# Nanobody mutations against a RimI-like acetylase

The target is a ribosomal protein S18 acetylase RimI-like enzyme from Alphaproteobacteria: MSQNVVGIDGMIELVVEASAPVAGCSNVEISTLYVQPRHQGSGKGVALLQAGLVHARSSGHAGVWLAVNAENHGAVAFYERQAFQKAGETNYEIEDQRYLNSVMRRNL

The starting nanobody, numbered sequentially along its chain: QVQLQESGGGLVQAGGSLRLSCTASGRTLRNGLMGWFRQAPGKEREFVATVLMILGITDYADSVKGRFTISRDNAKNTVYLQMNSLKPEDTAVYYCAAIPRVGAEPPYRFNYWGQGTQVTVSS

All structures and binding outcomes here are computed predictions, not measurements.

## Isoleucine 54 to arginine

In the starting nanobody, Ile54 of CDR2 has no steady target contact. If I mutate it to arginine, does predicted binding go down?

No, it goes up. Arg54 forms a salt bridge with the target's Glu13, which probably outweighs a few contacts lost elsewhere. This variant becomes the parent, the best design so far, on which the next mutation is made.

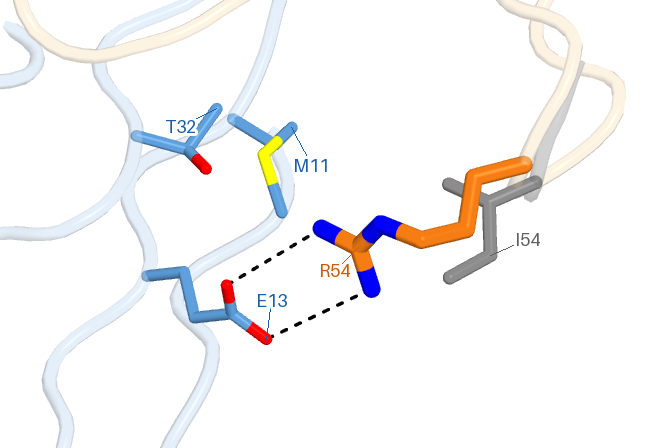
Isoleucine 54 to arginine near the target's Met11, Glu13 and Thr32, with the old side chain gray, the new one orange and target residues blue. Each close-up shows one of several predicted models, with close polar atoms joined by dashes; a bond that most other predictions lack is treated as absent in the text.

## Aspartate 59 to histidine

Asp59 in CDR2 packs against the target's Gln36 and Arg38, forming a salt bridge with the latter. Does histidine strengthen the modelled hold?

No, predicted binding is much weaker, and no reliable complex emerges. Histidine is bulkier and lacks the negative charge that likely suits Arg38. The parent stays.

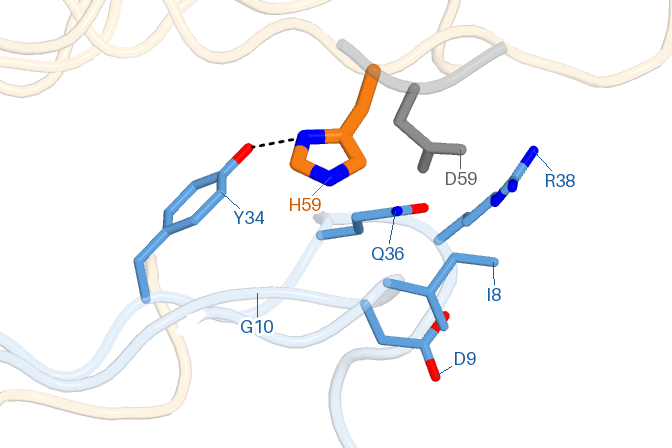
Aspartate 59 to histidine near the target's Tyr34, Gln36 and Arg38.

## Arginine 27 to asparagine, arginine 54 to glycine, glutamate 105 to asparagine

The binder's Arg27 (CDR1) and Arg54 form salt bridges with the target's Glu95 and Glu13, while Glu105 (CDR3) hydrogen-bonds to the target's Asn69 and Asn72. Should I expect these three mutations to leave binding intact, or change it?

Change it, much for the worse, with no dependable pose predicted. Losing several polar anchors is a plausible cause, but no single mutation can be blamed. All three are dropped.

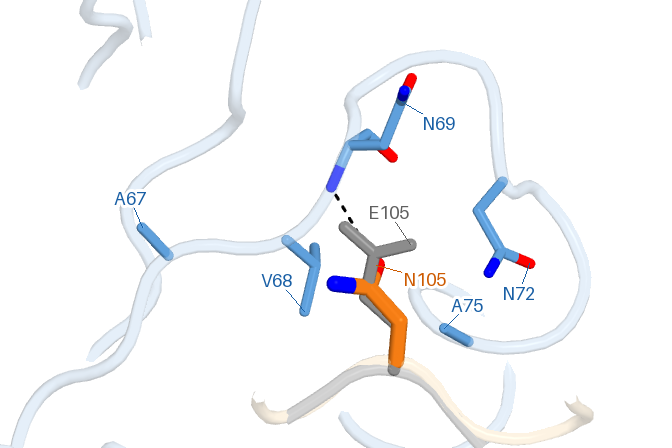
Glutamate 105 to asparagine near the target's Val68, Asn69 and Asn72.

## Aspartate 59 to serine

The parent's Asp59 pairs with the target's Arg38. Good or bad for predicted binding: a small, neutral serine here?

Bad. Ser59 still touches the target's Gln36, but the salt bridge is gone. Since a small replacement also loses, the charge itself seems to matter. Aspartate stays.

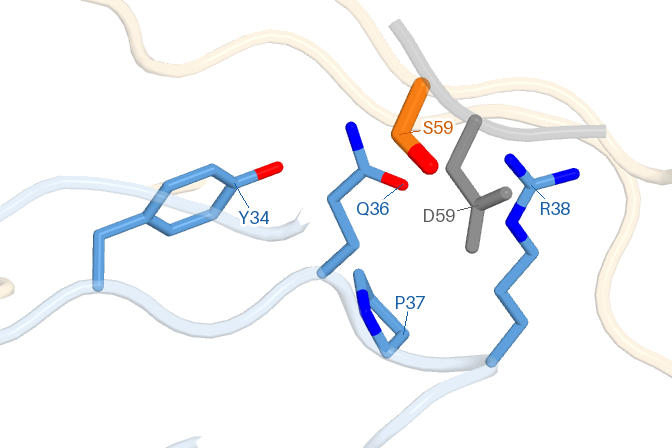
Aspartate 59 to serine near the target's Gln36, Pro37 and Arg38.

## Glutamate 105 to histidine

The binder's Glu105 packs against the target's Val68 and Asn69, hydrogen-bonding to the Asn69 backbone and to Asn72. Is histidine harmful or helpful in the model?

Harmful, apparently. His105 only grazes the target and makes neither bond. Its ring probably cannot reproduce the reach and geometry of the carboxylate, so glutamate remains.

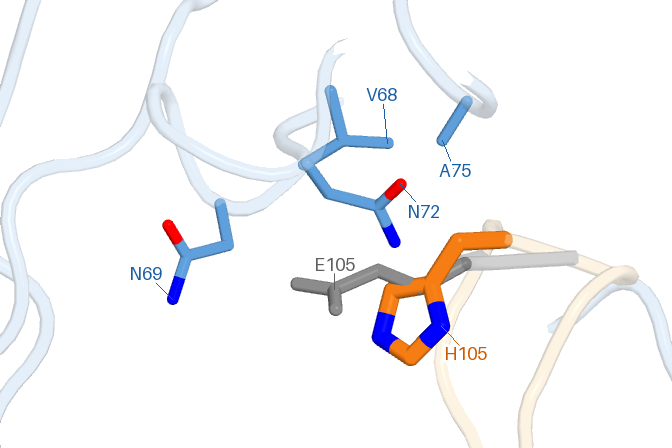
Glutamate 105 to histidine near the target's Val68, Asn69, Asn72 and Ala75.

## Proline 106 to leucine

Pro106 in CDR3 rests against the target's Leu33, Phe78 and Tyr79. Relative to the parent, would leucine be expected to raise or lower binding?

Raise it, most likely. Leu106 keeps the target's Leu33 and trades the two aromatics for Val35. A longer, flexible aliphatic side chain may fit this hydrophobic patch better. This is the new parent.

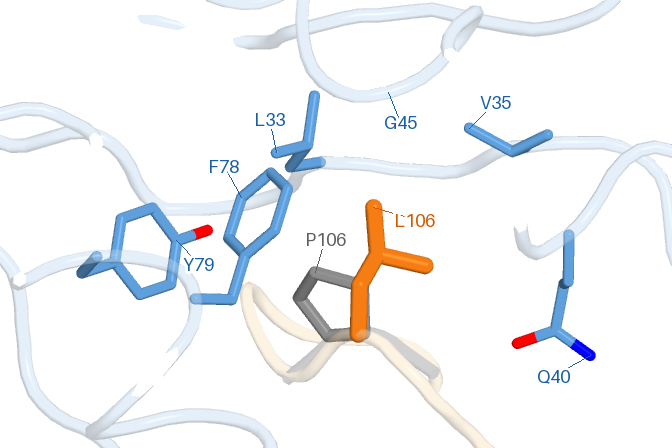
Proline 106 to leucine near the target's Leu33, Val35, Phe78 and Tyr79.

## Leucine 33 to phenylalanine

The binder's own Leu33, in CDR1, packs against the target's Tyr34. If I introduce phenylalanine, does predicted binding go down?

Yes, it drops sharply. Phe33 touches the target's Pro37 as well as Tyr34, so its contacts do not explain the loss. The ring may be too bulky, and it is not kept.

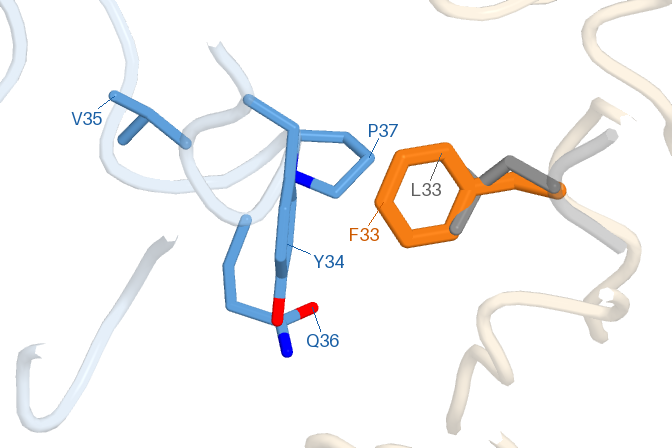
Leucine 33 to phenylalanine near the target's Tyr34 and Pro37.

## Glycine 103 to leucine

Gly103 in CDR3 makes a backbone-to-backbone hydrogen bond with the target's Leu33. Does leucine strengthen the computed grip?

No, predicted binding is far weaker, with no convincing pose. Such close backbone pairing may leave little room for a side chain. Glycine stays.

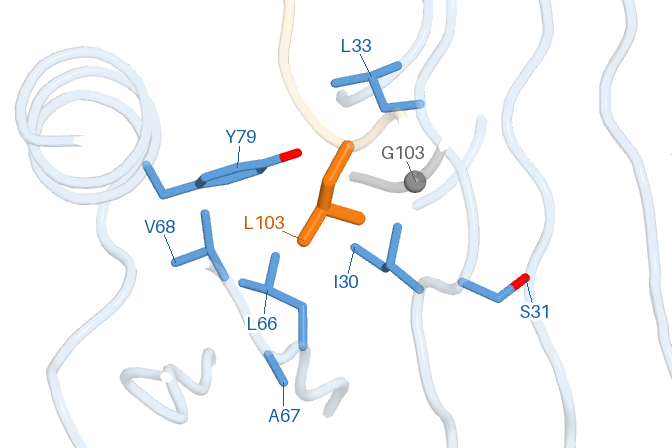
Glycine 103 to leucine near the target's Ile30, Leu33, Ala67 and Tyr79.

## Glycine 103 to serine

The parent's Gly103 holds the target's Leu33 through backbone alone. Should I expect serine to leave binding intact, or change it?

Change it, greatly for the worse in the model. The backbone bond survives, but the binder's Glu105 and Leu106 lose packing on the target's Asn72 and Val35, respectively. Even a small side chain may shift the loop. The parent is unchanged.

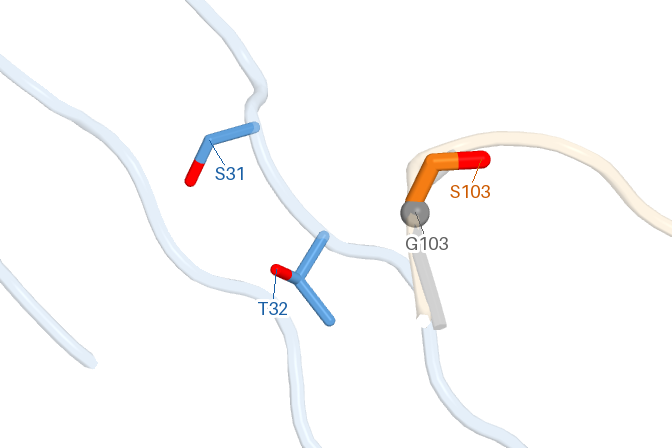
Glycine 103 to serine near the target's Ser31 and Thr32.

## Arginine 101 to aspartate, glycine 103 to arginine, phenylalanine 110 to histidine

In CDR3, Arg101 packs against and hydrogen-bonds to the target's Tyr92, Gly103 pairs with its Leu33, and Phe110 touches its Pro37. Good or bad for predicted binding: these three mutations together?

Very bad. Asp101 and His110 make no lasting target contact. Arg103 keeps the backbone bond and reaches the target's Tyr92 and Asn101, which apparently does not compensate. The individual effects cannot be separated, and none is carried forward.

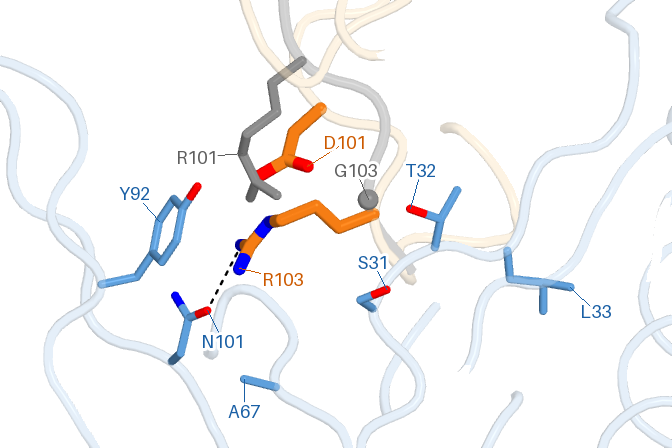
Glycine 103 to arginine and arginine 101 to aspartate near the target's Leu33, Tyr92 and Asn101.

## Arginine 101 to glycine

The parent's Arg101 engages the target's Tyr92 through packing and a hydrogen bond. Is glycine alone harmful or helpful to modelled binding?

Very harmful, apparently. Gly101 loses both interactions, and small gains farther along CDR3 do not make up for it. Arginine's reach and hydrogen-bond donors seem important, and it stays.

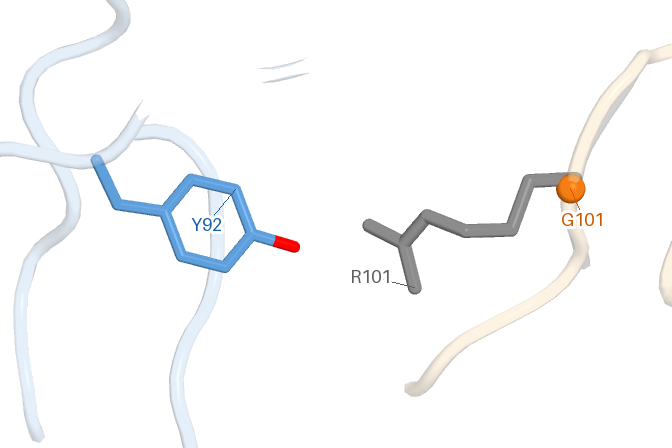
Arginine 101 to glycine near the target's Tyr92.

## Glycine 103 to alanine

The binder's Gly103 bonds to the backbone of the target's Leu33. Would adding just a methyl group be expected to raise or lower binding?

Lower it, most likely, though less than the other replacements do. The bond persists, so contacts alone give no explanation. Tight space, or a backbone shape that favors glycine, would fit every variant here. Glycine is retained.

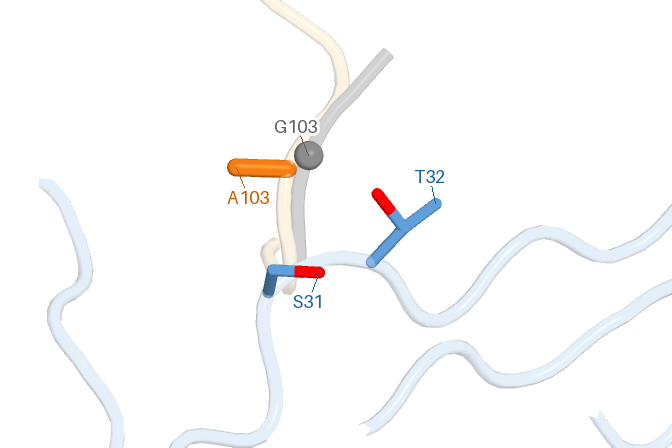
Glycine 103 to alanine near the target's Ser31 and Thr32.

## Alanine 104 to threonine

Ala104 in CDR3 hydrogen-bonds through its backbone to the target's Tyr79. If I introduce threonine, does predicted binding go down?

No, it rises substantially. Thr104 keeps that bond, packs against the target's Ile30 and Tyr79, and hydrogen-bonds to the backbone of its Ala67. A methyl and a hydroxyl probably suit this partly hydrophobic, partly polar site. The variant becomes the parent.

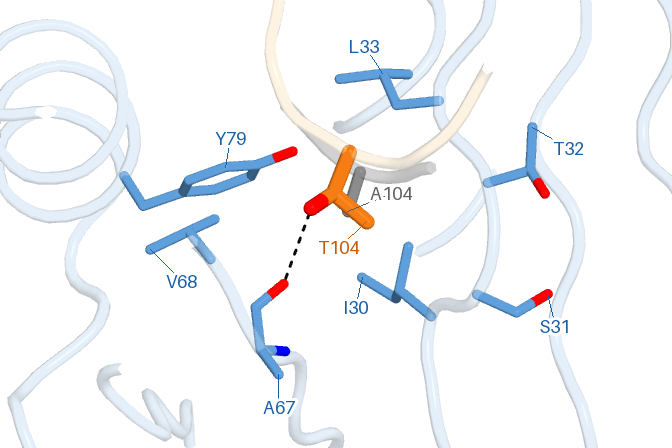
Alanine 104 to threonine near the target's Ile30, Ala67 and Tyr79.

## Leucine 33 to lysine

The binder's Leu33 now touches the target's Tyr34 and Pro37. Does lysine strengthen the predicted hold?

No, modelled binding is far weaker, and the binder has no well-defined placement. A charge is probably costly against these largely nonpolar rings. The mutation is discarded.

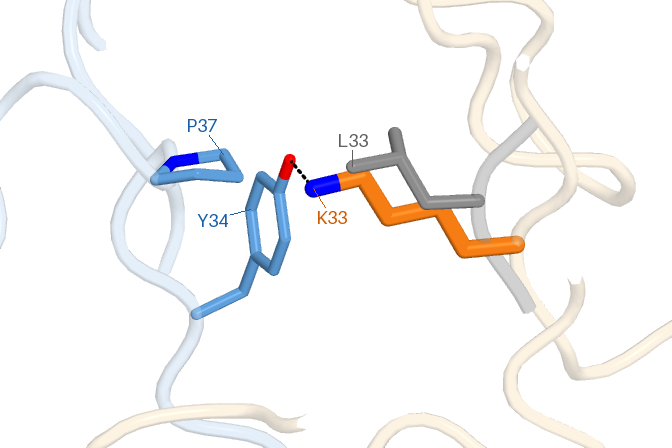
Leucine 33 to lysine near the target's Tyr34 and Pro37.

## Leucine 29 to phenylalanine, leucine 33 to isoleucine, leucine 52 to phenylalanine

In CDR1, Leu29 has no steady target contact and Leu33 meets the target's Tyr34 and Pro37. Leu52 in CDR2 also touches Tyr34. Should I expect these three mutations to leave binding intact, or change it?

Change it, for the better, the model predicts. Phe29 still makes no steady contact, Ile33 keeps both partners, and Phe52 adds the target's Thr32. Snugger packing around Tyr34 may help, though no one mutation can be credited. All three enter the parent.

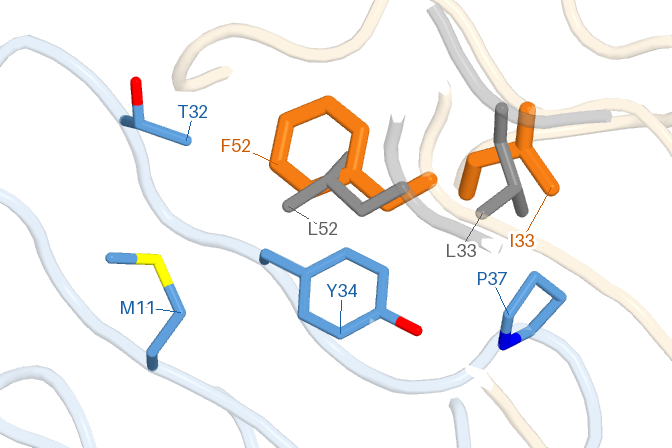
Leucine 33 to isoleucine and leucine 52 to phenylalanine near the target's Thr32, Tyr34 and Pro37.

## Threonine 104 to phenylalanine

The binder's Thr104 packs against the target's Ile30 and Tyr79 and hydrogen-bonds to its Ala67 and Tyr79. Good or bad for predicted binding: phenylalanine?

Very bad. Phe104 lies against the target's Ala67 and Val68 instead, making neither hydrogen bond. The site seems to have room for a small polar branch but not a ring. Threonine stays.

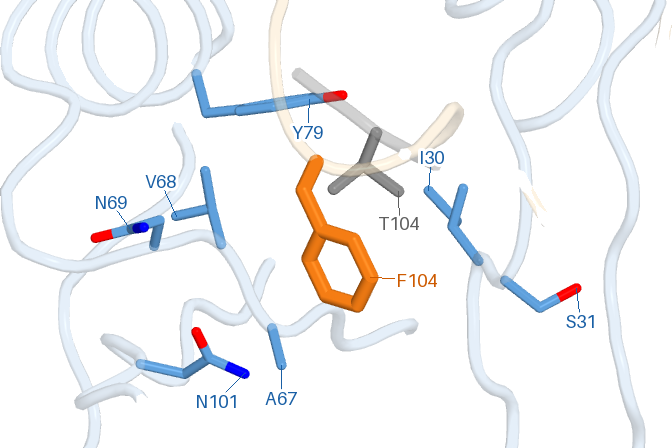
Threonine 104 to phenylalanine near the target's Ile30, Ala67, Val68 and Tyr79.

## Aspartate 59 to serine in the current parent

The binder's Asp59 still touches the target's Gln36 and forms a salt bridge with Arg38. Is serine predicted to be harmful or helpful in this background?

Harmful, apparently. Ser59 now hydrogen-bonds to both residues, but neutral bonds seem a poor substitute for the charge pair. Aspartate is kept.

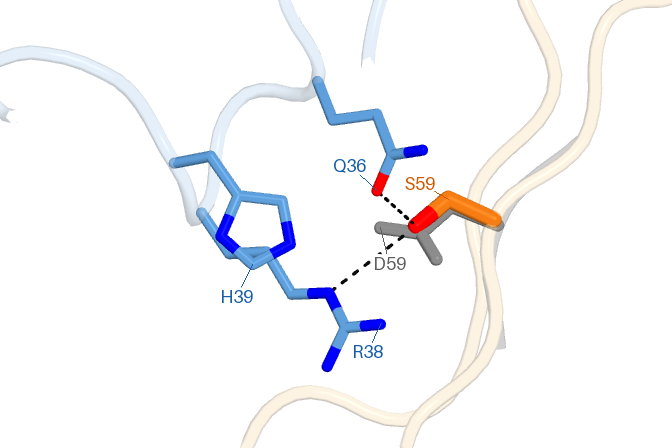
Aspartate 59 to serine near the target's Gln36, Arg38 and His39.

## Leucine 106 to phenylalanine, proline 107 to threonine, tyrosine 108 to isoleucine

In CDR3, Leu106 packs against the target's Leu33, Val35 and Gln40, Pro107 brushes Gln40, and Tyr108 hydrogen-bonds to Gln40 and the Leu33 backbone. Would these three mutations be expected to raise or lower binding?

Lower it, most likely, and by a lot. Phe106 trades the target's Val35 and Gln40 for Phe78, Thr107 makes only glancing contact, and Ile108 loses the bond to the target's Leu33. The loop may sit less well, but the cause cannot be assigned to one mutation. The parent stands.

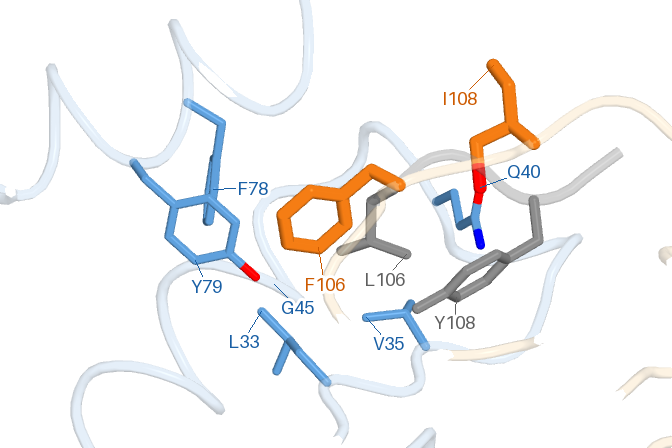
Leucine 106 to phenylalanine and tyrosine 108 to isoleucine near the target's Leu33, Val35, Gln40 and Phe78.

## What the predictions favor

The best design carries Phe29, Ile33, Phe52, Arg54, Thr104 and Leu106, and is predicted to bind far better than the start, with a confidently modelled interface: QVQLQESGGGLVQAGGSLRLSCTASGRTFRNGIMGWFRQAPGKEREFVATVFMRLGITDYADSVKGRFTISRDNAKNTVYLQMNSLKPEDTAVYYCAAIPRVGTELPYRFNYWGQGTQVTVSS

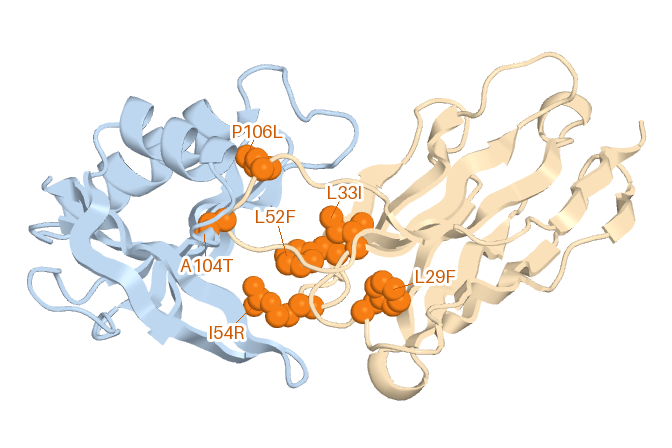
The final complex, with the target pale blue, the binder pale orange and side chains that differ from the start as orange spheres.

The predictions favor a CDR3 held close to the target's Leu33. It needs glycine at binder position 103 for backbone pairing, threonine at 104 among the target's Ile30, Ala67 and Tyr79, and glutamate at 105 for the target's Asn69 and Asn72. Leucine suits position 106, against the target's Leu33 and Val35, and arginine suits 101, which in the final model rests on the target's Ile94.

Around this loop, the models favor opposite charges: the binder's Arg54, Asp59 and Arg27 pair with the target's Glu13, Arg38 and Glu95, respectively. The target's Tyr34 and Pro37 suit hydrophobic partners, including a medium aliphatic residue at binder position 33.

In the binder, the predictions argue against any side chain at 103, phenylalanine at 33 or 104, lysine at 33, removing the acids at 59 or 105, and stripping away the side chain of Arg101.